# Redesigning a minibinder for a GNAT family acetyltransferase

The target was a GNAT family N-acetyltransferase from Bifidobacterium.

Target sequence: MITYSYRQAGDDDVDVITDVYNEAVVEGGSTTDLTPVGRASRKAWLERHRDPYAVFVITAEEDGVRRDIGFASISVFYDRPGYDGVCSLAYYIARDARGSGAGAFTMRALLDECAARGMRRACTTIFADNAASTGLCERFGFTRYGYMPDAAYDSRRTLHAMSYWYVDIDR

Starting minibinder: MSDYEYSFSAEITPDPDDPDRAVVELLLRRRNKKTGRYEVAMAVRRVPKEEAQAVIDDESYREYLRAVLNR

Structure prediction before any mutation:
Amino acid sequence: MITYSYRQAGDDDVDVITDVYNEAVVEGGSTTDLTPVGRASRKAWLERHRDPYAVFVITAEEDGVRRDIGFASISVFYDRPGYDGVCSLAYYIARDARGSGAGAFTMRALLDECAARGMRRACTTIFADNAASTGLCERFGFTRYGYMPDAAYDSRRTLHAMSYWYVDIDR
Amino acid sequence: MSDYEYSFSAEITPDPDDPDRAVVELLLRRRNKKTGRYEVAMAVRRVPKEEAQAVIDDESYREYLRAVLNR
């Protein structure tokens, strides 16, 4: 049995956030960064998340062993007052922790946090060929509002189409 | 008159690595009635397909998840 929970991220979480993100960068297929990022860059990124925005660490427990397996964020969608209440979501789960419900748990937690933080709409941008992230958007009732063919490279020099999704937050 | 409103849900999906097994996701959510904030915990079991419903019906998982939320 695996049990998932989460906490809001703090300064002690910069290393796990950096390591999980860089695993995704090196693997390709989920981010548009081309090379691993530095810990100072991730620390600065974490520090920019002020209320109502936040970063969370995803934790799994199995056989009494607890480990941090990923992170997720509620970020500025676009810095203009007319977009107040619209946020951008992202999440990354360590490769060895995927396929066991972590993604579904993370999305449920993000949407609940969006409601508690007063968001009216959440958006996410994902490579169109990322089947896992596409499946979660569909499962959680997101609507695709955009598609850009040949949009961006990943670290493996694969050119991906980008898809753009939103969901209204029930508050 | 609890301070929380609880909801329990479950989902069964095929195990992608074993066609005779299923992945059972057991989610307990609670909403604080005063603040409107949610808390959530999930337990995941991999079991033979024929055992999946018995896992959902076993009240001990709901009690375990309630204890997780109270930590």

All structures and binding effects described here were computed, and none was checked by experiment.

## 1. M42E

The binder's Met42, in strand 3, made a backbone hydrogen bond with target Tyr4 and rested against Tyr4 and Phe105. With glutamate there, predicted affinity decreased sharply, so the starting design remained the incumbent, the best so far. The mutant had no reliable placement on the target, probably because burying a charge among aromatic rings is costly.

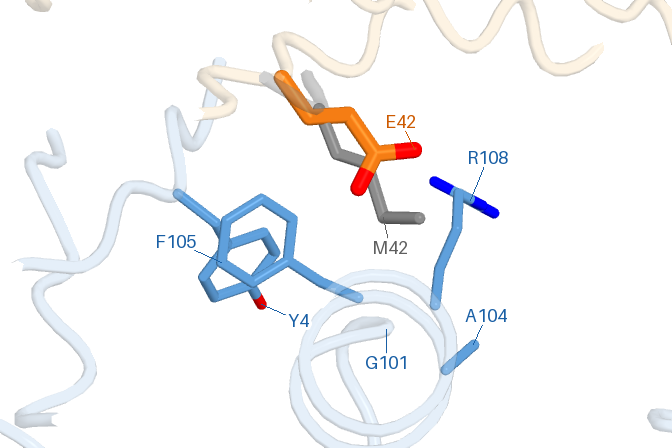
M42E near target Tyr4 and Phe105, with the old side chain in gray, the new one in orange and target residues in blue. These views use one predicted model apiece and draw its polar contacts as dashes; the discussion ignores those that don't recur across predictions.

## 2. R71K

At the binder's C-terminus, Arg71 formed a salt bridge with target Glu61 while lying near the positive Arg66. Lysine left predicted affinity essentially unchanged and was not kept. It preserved both the attraction and the repulsion, suggesting that either positive side chain would serve.

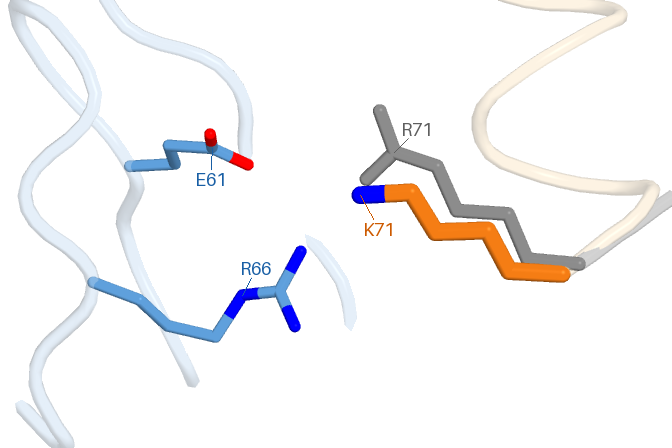
R71K beside target Glu61 and Arg66.

## 3. A43F, R45V and Y64F

Binder residues Ala43 and Arg45 in strand 3 and Tyr64 in helix 2 all touched target Met1, and Tyr64 also reached Thr3. The calculation disfavored the combination, and the incumbent stayed. No dependable bound structure emerged. Phenylalanine may have crowded alanine's small space, but the individual effects could not be separated.

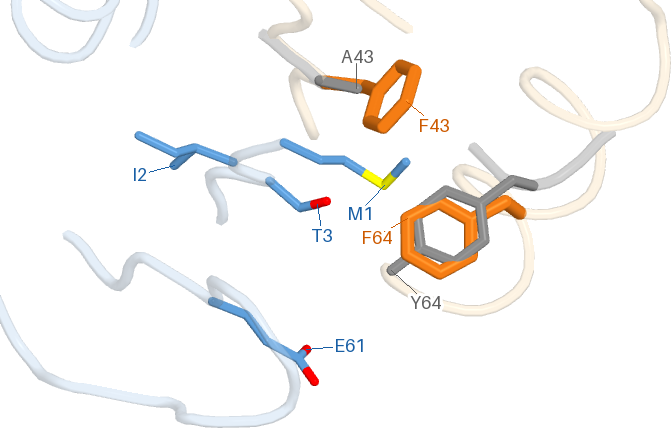
A43F and Y64F with target Met1, Ile2, Thr3 and Glu61.

## 4. R29H

Arg29, in the binder's strand 2, made a salt bridge to target Asp112 but also sat near the like-charged Arg108. The predicted effect of histidine was neutral, and arginine was retained. His29 hydrogen-bonded to Asp112, so weaker attraction may have been offset by less repulsion.

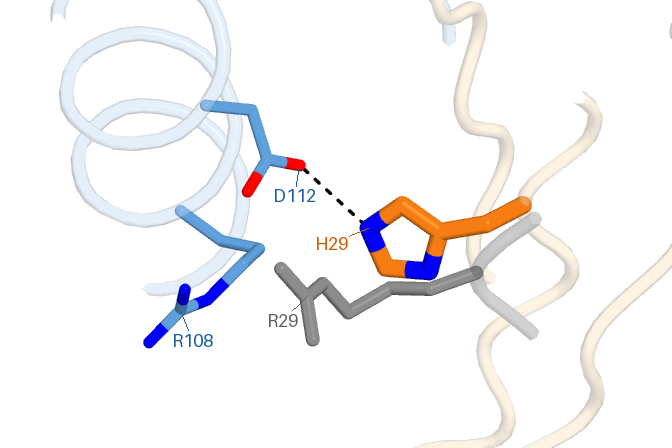
R29H alongside target Arg108 and Asp112.

## 5. E25Q, L27I and R71Q

In the binder's strand 2, Glu25 paired with target Arg139 and Leu27 leaned on Arg108, while the binder's terminal Arg71 paired with target Glu61. These replacements were expected to reduce affinity and were discarded. The mutant's position on the target was uncertain. Lost charge pairing could have contributed, as could isoleucine's different branching.

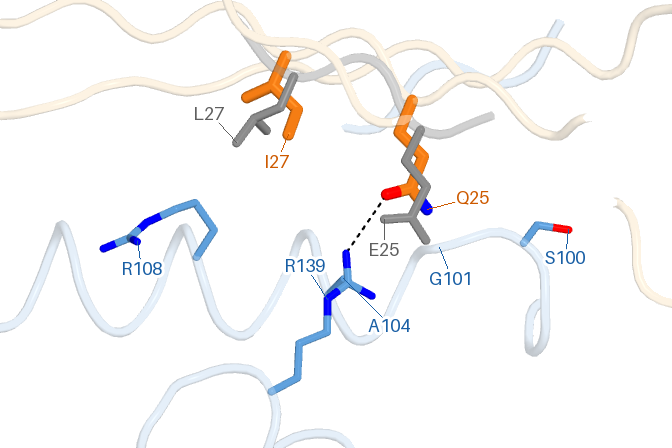
E25Q and L27I near target Ala104, Arg108 and Arg139.

## 6. E25K

This replacement reversed the charge of binder Glu25, the salt-bridge partner of target Arg139. Predicted affinity held about level, leaving the incumbent in place. Lys25 now sat near a like charge, while binder Tyr64 gained a hydrogen bond to target Thr3. Perhaps the salt bridge was worth little, or the new bond compensated.

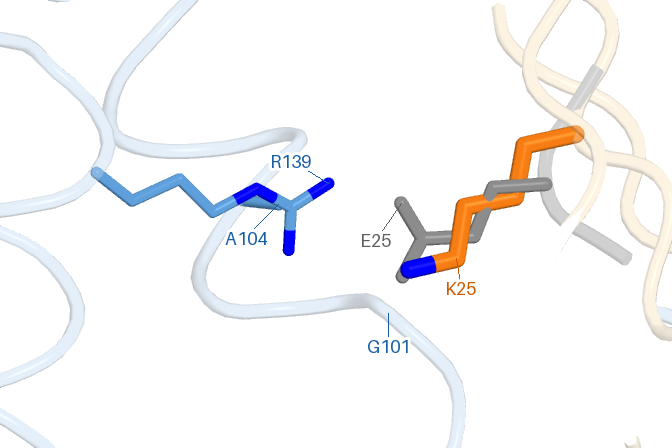
E25K with target Gly101, Ala104 and Arg139.

## 7. Y61W

Tyr61, in the binder's helix 2, lay against target Met1. Predicted affinity increased with tryptophan, and this mutant became the incumbent. The contacts did not explain why: Trp61 made no consistent contact with the target. Binder Tyr64 gained a hydrogen bond to target Thr3, but that bond had also appeared with E25K without a net benefit.

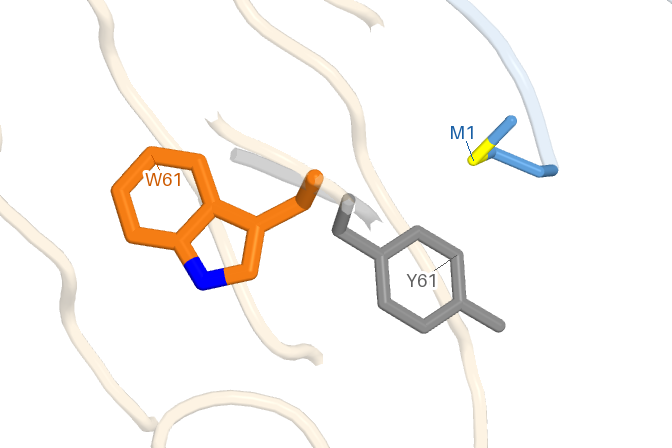
Y61W and target Met1.

## 8. R37Y

The binder's Arg37, in strand 3, formed a salt bridge with target Glu113, close to the positive Arg117. Tyrosine had a strongly negative predicted effect and was rejected. Its ring settled against Arg117, binder Tyr38 reached target Ala116, and binder Val40 lost touch with target Ala109. The new packing apparently could not make up for the lost salt bridge and Val40 contact.

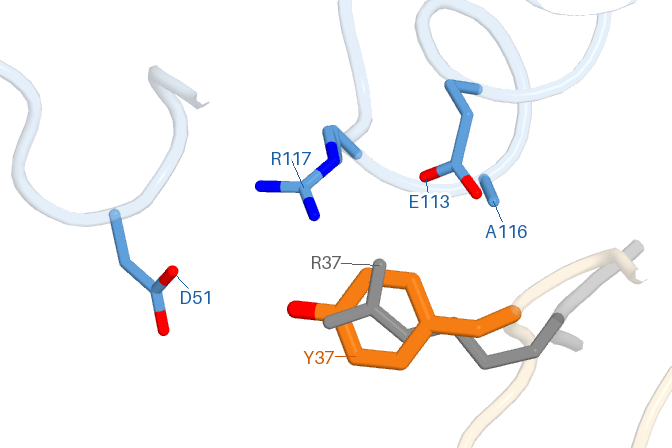
R37Y among target Asp51, Glu113, Ala116 and Arg117.

## 9. V44L

Val44, further along the binder's strand 3, shared a backbone hydrogen bond with target Ile2 and nestled against Tyr4. Leucine was expected to reduce affinity greatly, so valine stayed. The model found no convincing arrangement for the complex. Valine branches near the backbone and suits a strand, and the longer leucine may have disturbed the pairing between the chains.

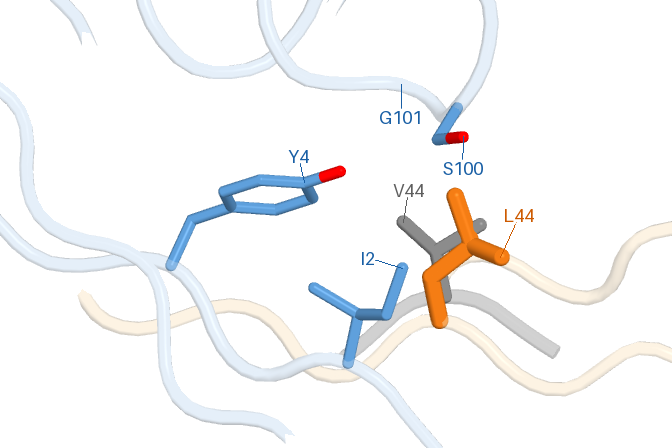
V44L near target Ile2, Tyr4, Ser100 and Gly101.

## 10. R37W, V40L and M42T

Along the binder's strand 3, Arg37 paired with target Glu113, Val40 touched target Tyr6, Phe105 and Ala109, and Met42 met target Tyr4, Gly101 and Phe105. The calculation strongly disfavored this mutant, and it was dropped. Its contacts could not be assigned reliably. Losing Arg37 was a plausible contributor, given R37Y, although either other replacement could have spoiled the hydrophobic fit.

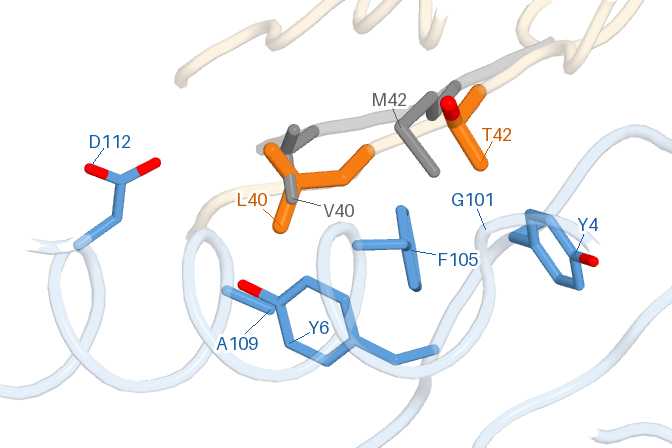
V40L and M42T with target Tyr4, Tyr6, Phe105 and Ala109.

## 11. L27E, R37V and V44M

In the incumbent, Leu27 touched target Arg108, Arg37 bridged to target Glu113, and Val44 engaged target Ile2 and Tyr4. Predicted affinity decreased steeply, and none of the replacements was carried forward. Glutamate might in principle have paired with Arg108, but there was no trustworthy complex to show it. Positions 37 and 44 had each been sensitive alone, making both likely contributors.

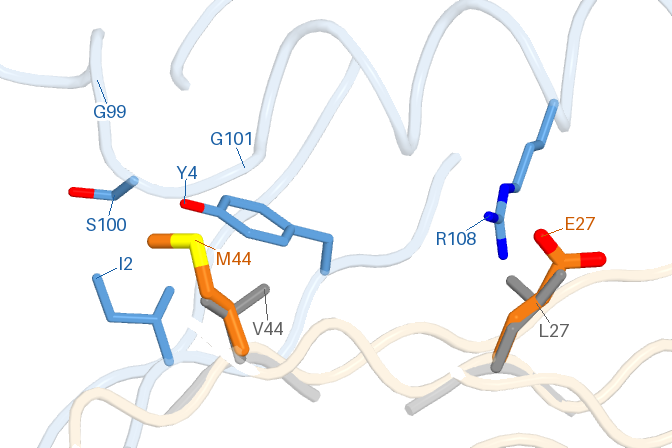
V44M and L27E, overlaid on the earlier design's pose, near target Ile2, Tyr4 and Arg108.

## 12. V40P

Binder Val40 occupied the hydrophobic patch formed by target Tyr6, Phe105 and Ala109. Proline was favored by the calculation and joined Trp61 in the new incumbent. Pro40 kept those neighbors and added target Arg108. Binder Met42 traded target Gly101 for Ala104, and binder Arg37 no longer lay near target Arg117. Proline often disrupts strands because it lacks an amide hydrogen, but Val40 had made no backbone hydrogen bond to the target. The compact ring may have fitted better or stiffened a useful backbone shape.

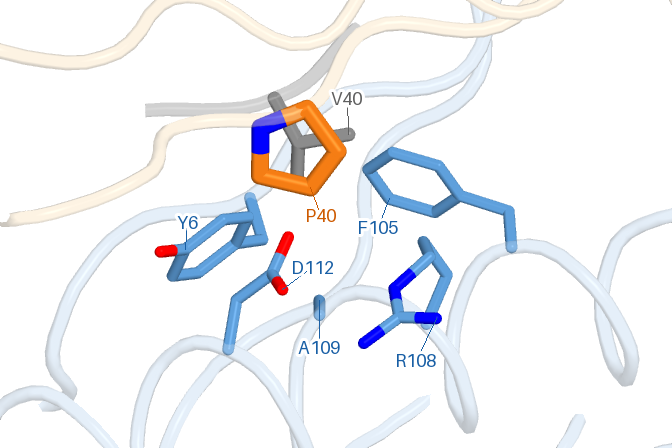
V40P beside target Tyr6, Phe105, Arg108 and Ala109.

## 13. R29D

Binder Arg29 now rested against target Arg108 while keeping its salt bridge with Asp112. For aspartate, the predicted effect was large and negative, and the incumbent stood. Asp29 formed a salt bridge with Arg108 but faced a like charge in Asp112. Hydrogen bonds from binder Arg46 to the target's Gly99 backbone and from binder Tyr64 to target Thr3 also disappeared. Since histidine had been tolerated, complementing Asp112 seemed to matter more than attracting Arg108.

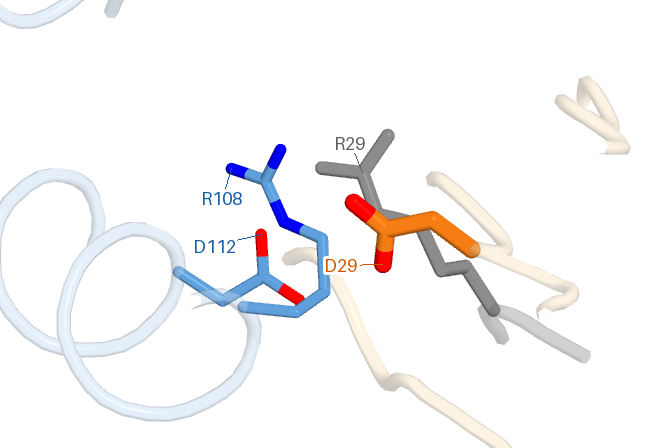
R29D with target Arg108 and Asp112.

## 14. A43S, R45L and W61Y

The binder's Ala43 and Arg45 both touched target Met1, whereas Trp61, here returned to tyrosine, had no lasting target contact. Together the replacements were expected to enhance affinity, and the mutant became the incumbent. Ser43, Leu45 and Tyr61 all contacted Met1, and Ser43 hydrogen-bonded to target Thr3. Binder Tyr64 switched its hydrogen bond from target Thr3 to target Glu61, while binder Met42 lost contact with target Ala104. A more hydrophobic setting for Met1 and the added polar bonding may have helped, though no replacement could be credited alone.

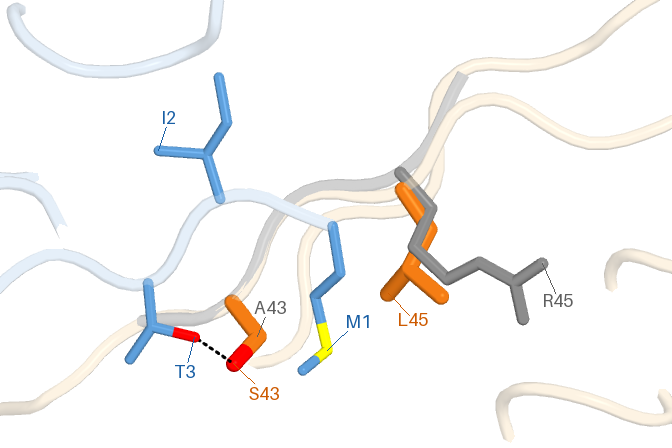
A43S and R45L near target Met1, Ile2 and Thr3.

## 15. A54K

Ala54, in the binder's helix 1, had no persistent contact with the target. The calculation was indifferent to lysine, and alanine was kept. Lys54 did not engage the target either, which probably explained the lack of effect.

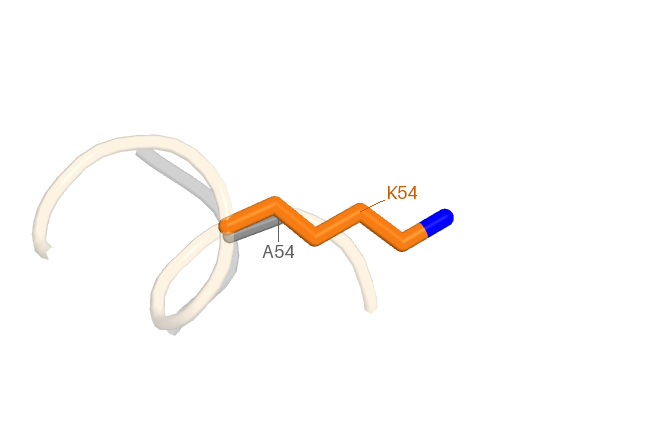
A54K, with no target residue close enough to be drawn.

## The resulting design

The best design overall came from mutant 14: MSDYEYSFSAEITPDPDDPDRAVVELLLRRRNKKTGRYEPAMSVLRVPKEEAQAVIDDESYREYLRAVLNR

It differed from the start by V40P, A43S and R45L, with position 61 back to tyrosine. Its predicted affinity was far higher than that of the starting design, and its interface was modeled with confidence.

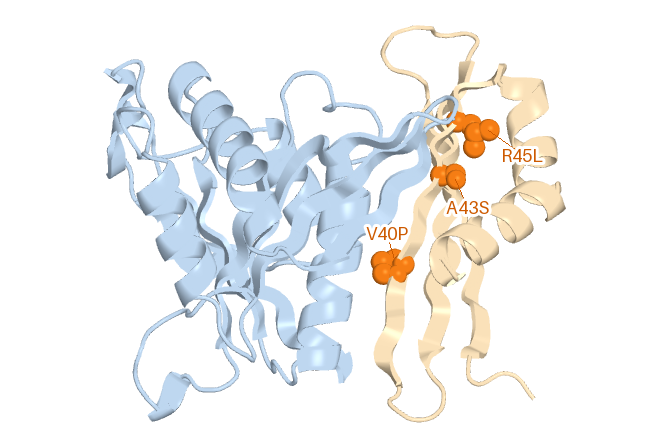
The whole final complex, with the target in pale blue, the binder in pale orange and the side chains that differ from the start as orange spheres.

## What this target wants from a binder

The predictions favored a binder strand paired with the target's N-terminal strand, through backbone hydrogen bonds from Met42 to target Tyr4 and from Val44 to target Ile2. The preferred side chains were nonpolar and closely fitted: proline at 40 against target Tyr6 and Phe105, methionine at 42 against Phe105, and valine at 44 against Tyr4. Around target Met1 and Thr3, a small hydrogen-bonding serine at 43, leucine at 45 and tyrosine at 61 were favored as a set.

Along the target's helix, the calculations preferred arginine at binder position 37 to pair with Glu113, and a hydrogen-bond donor at 29, either arginine or histidine, for Asp112. Binder positions 25, 54 and 71 each tolerated lysine. The clearest things to avoid, by predicted affinity, were a negative charge at 29 or 42, tyrosine in place of Arg37, and even the modest step from valine to leucine at 44.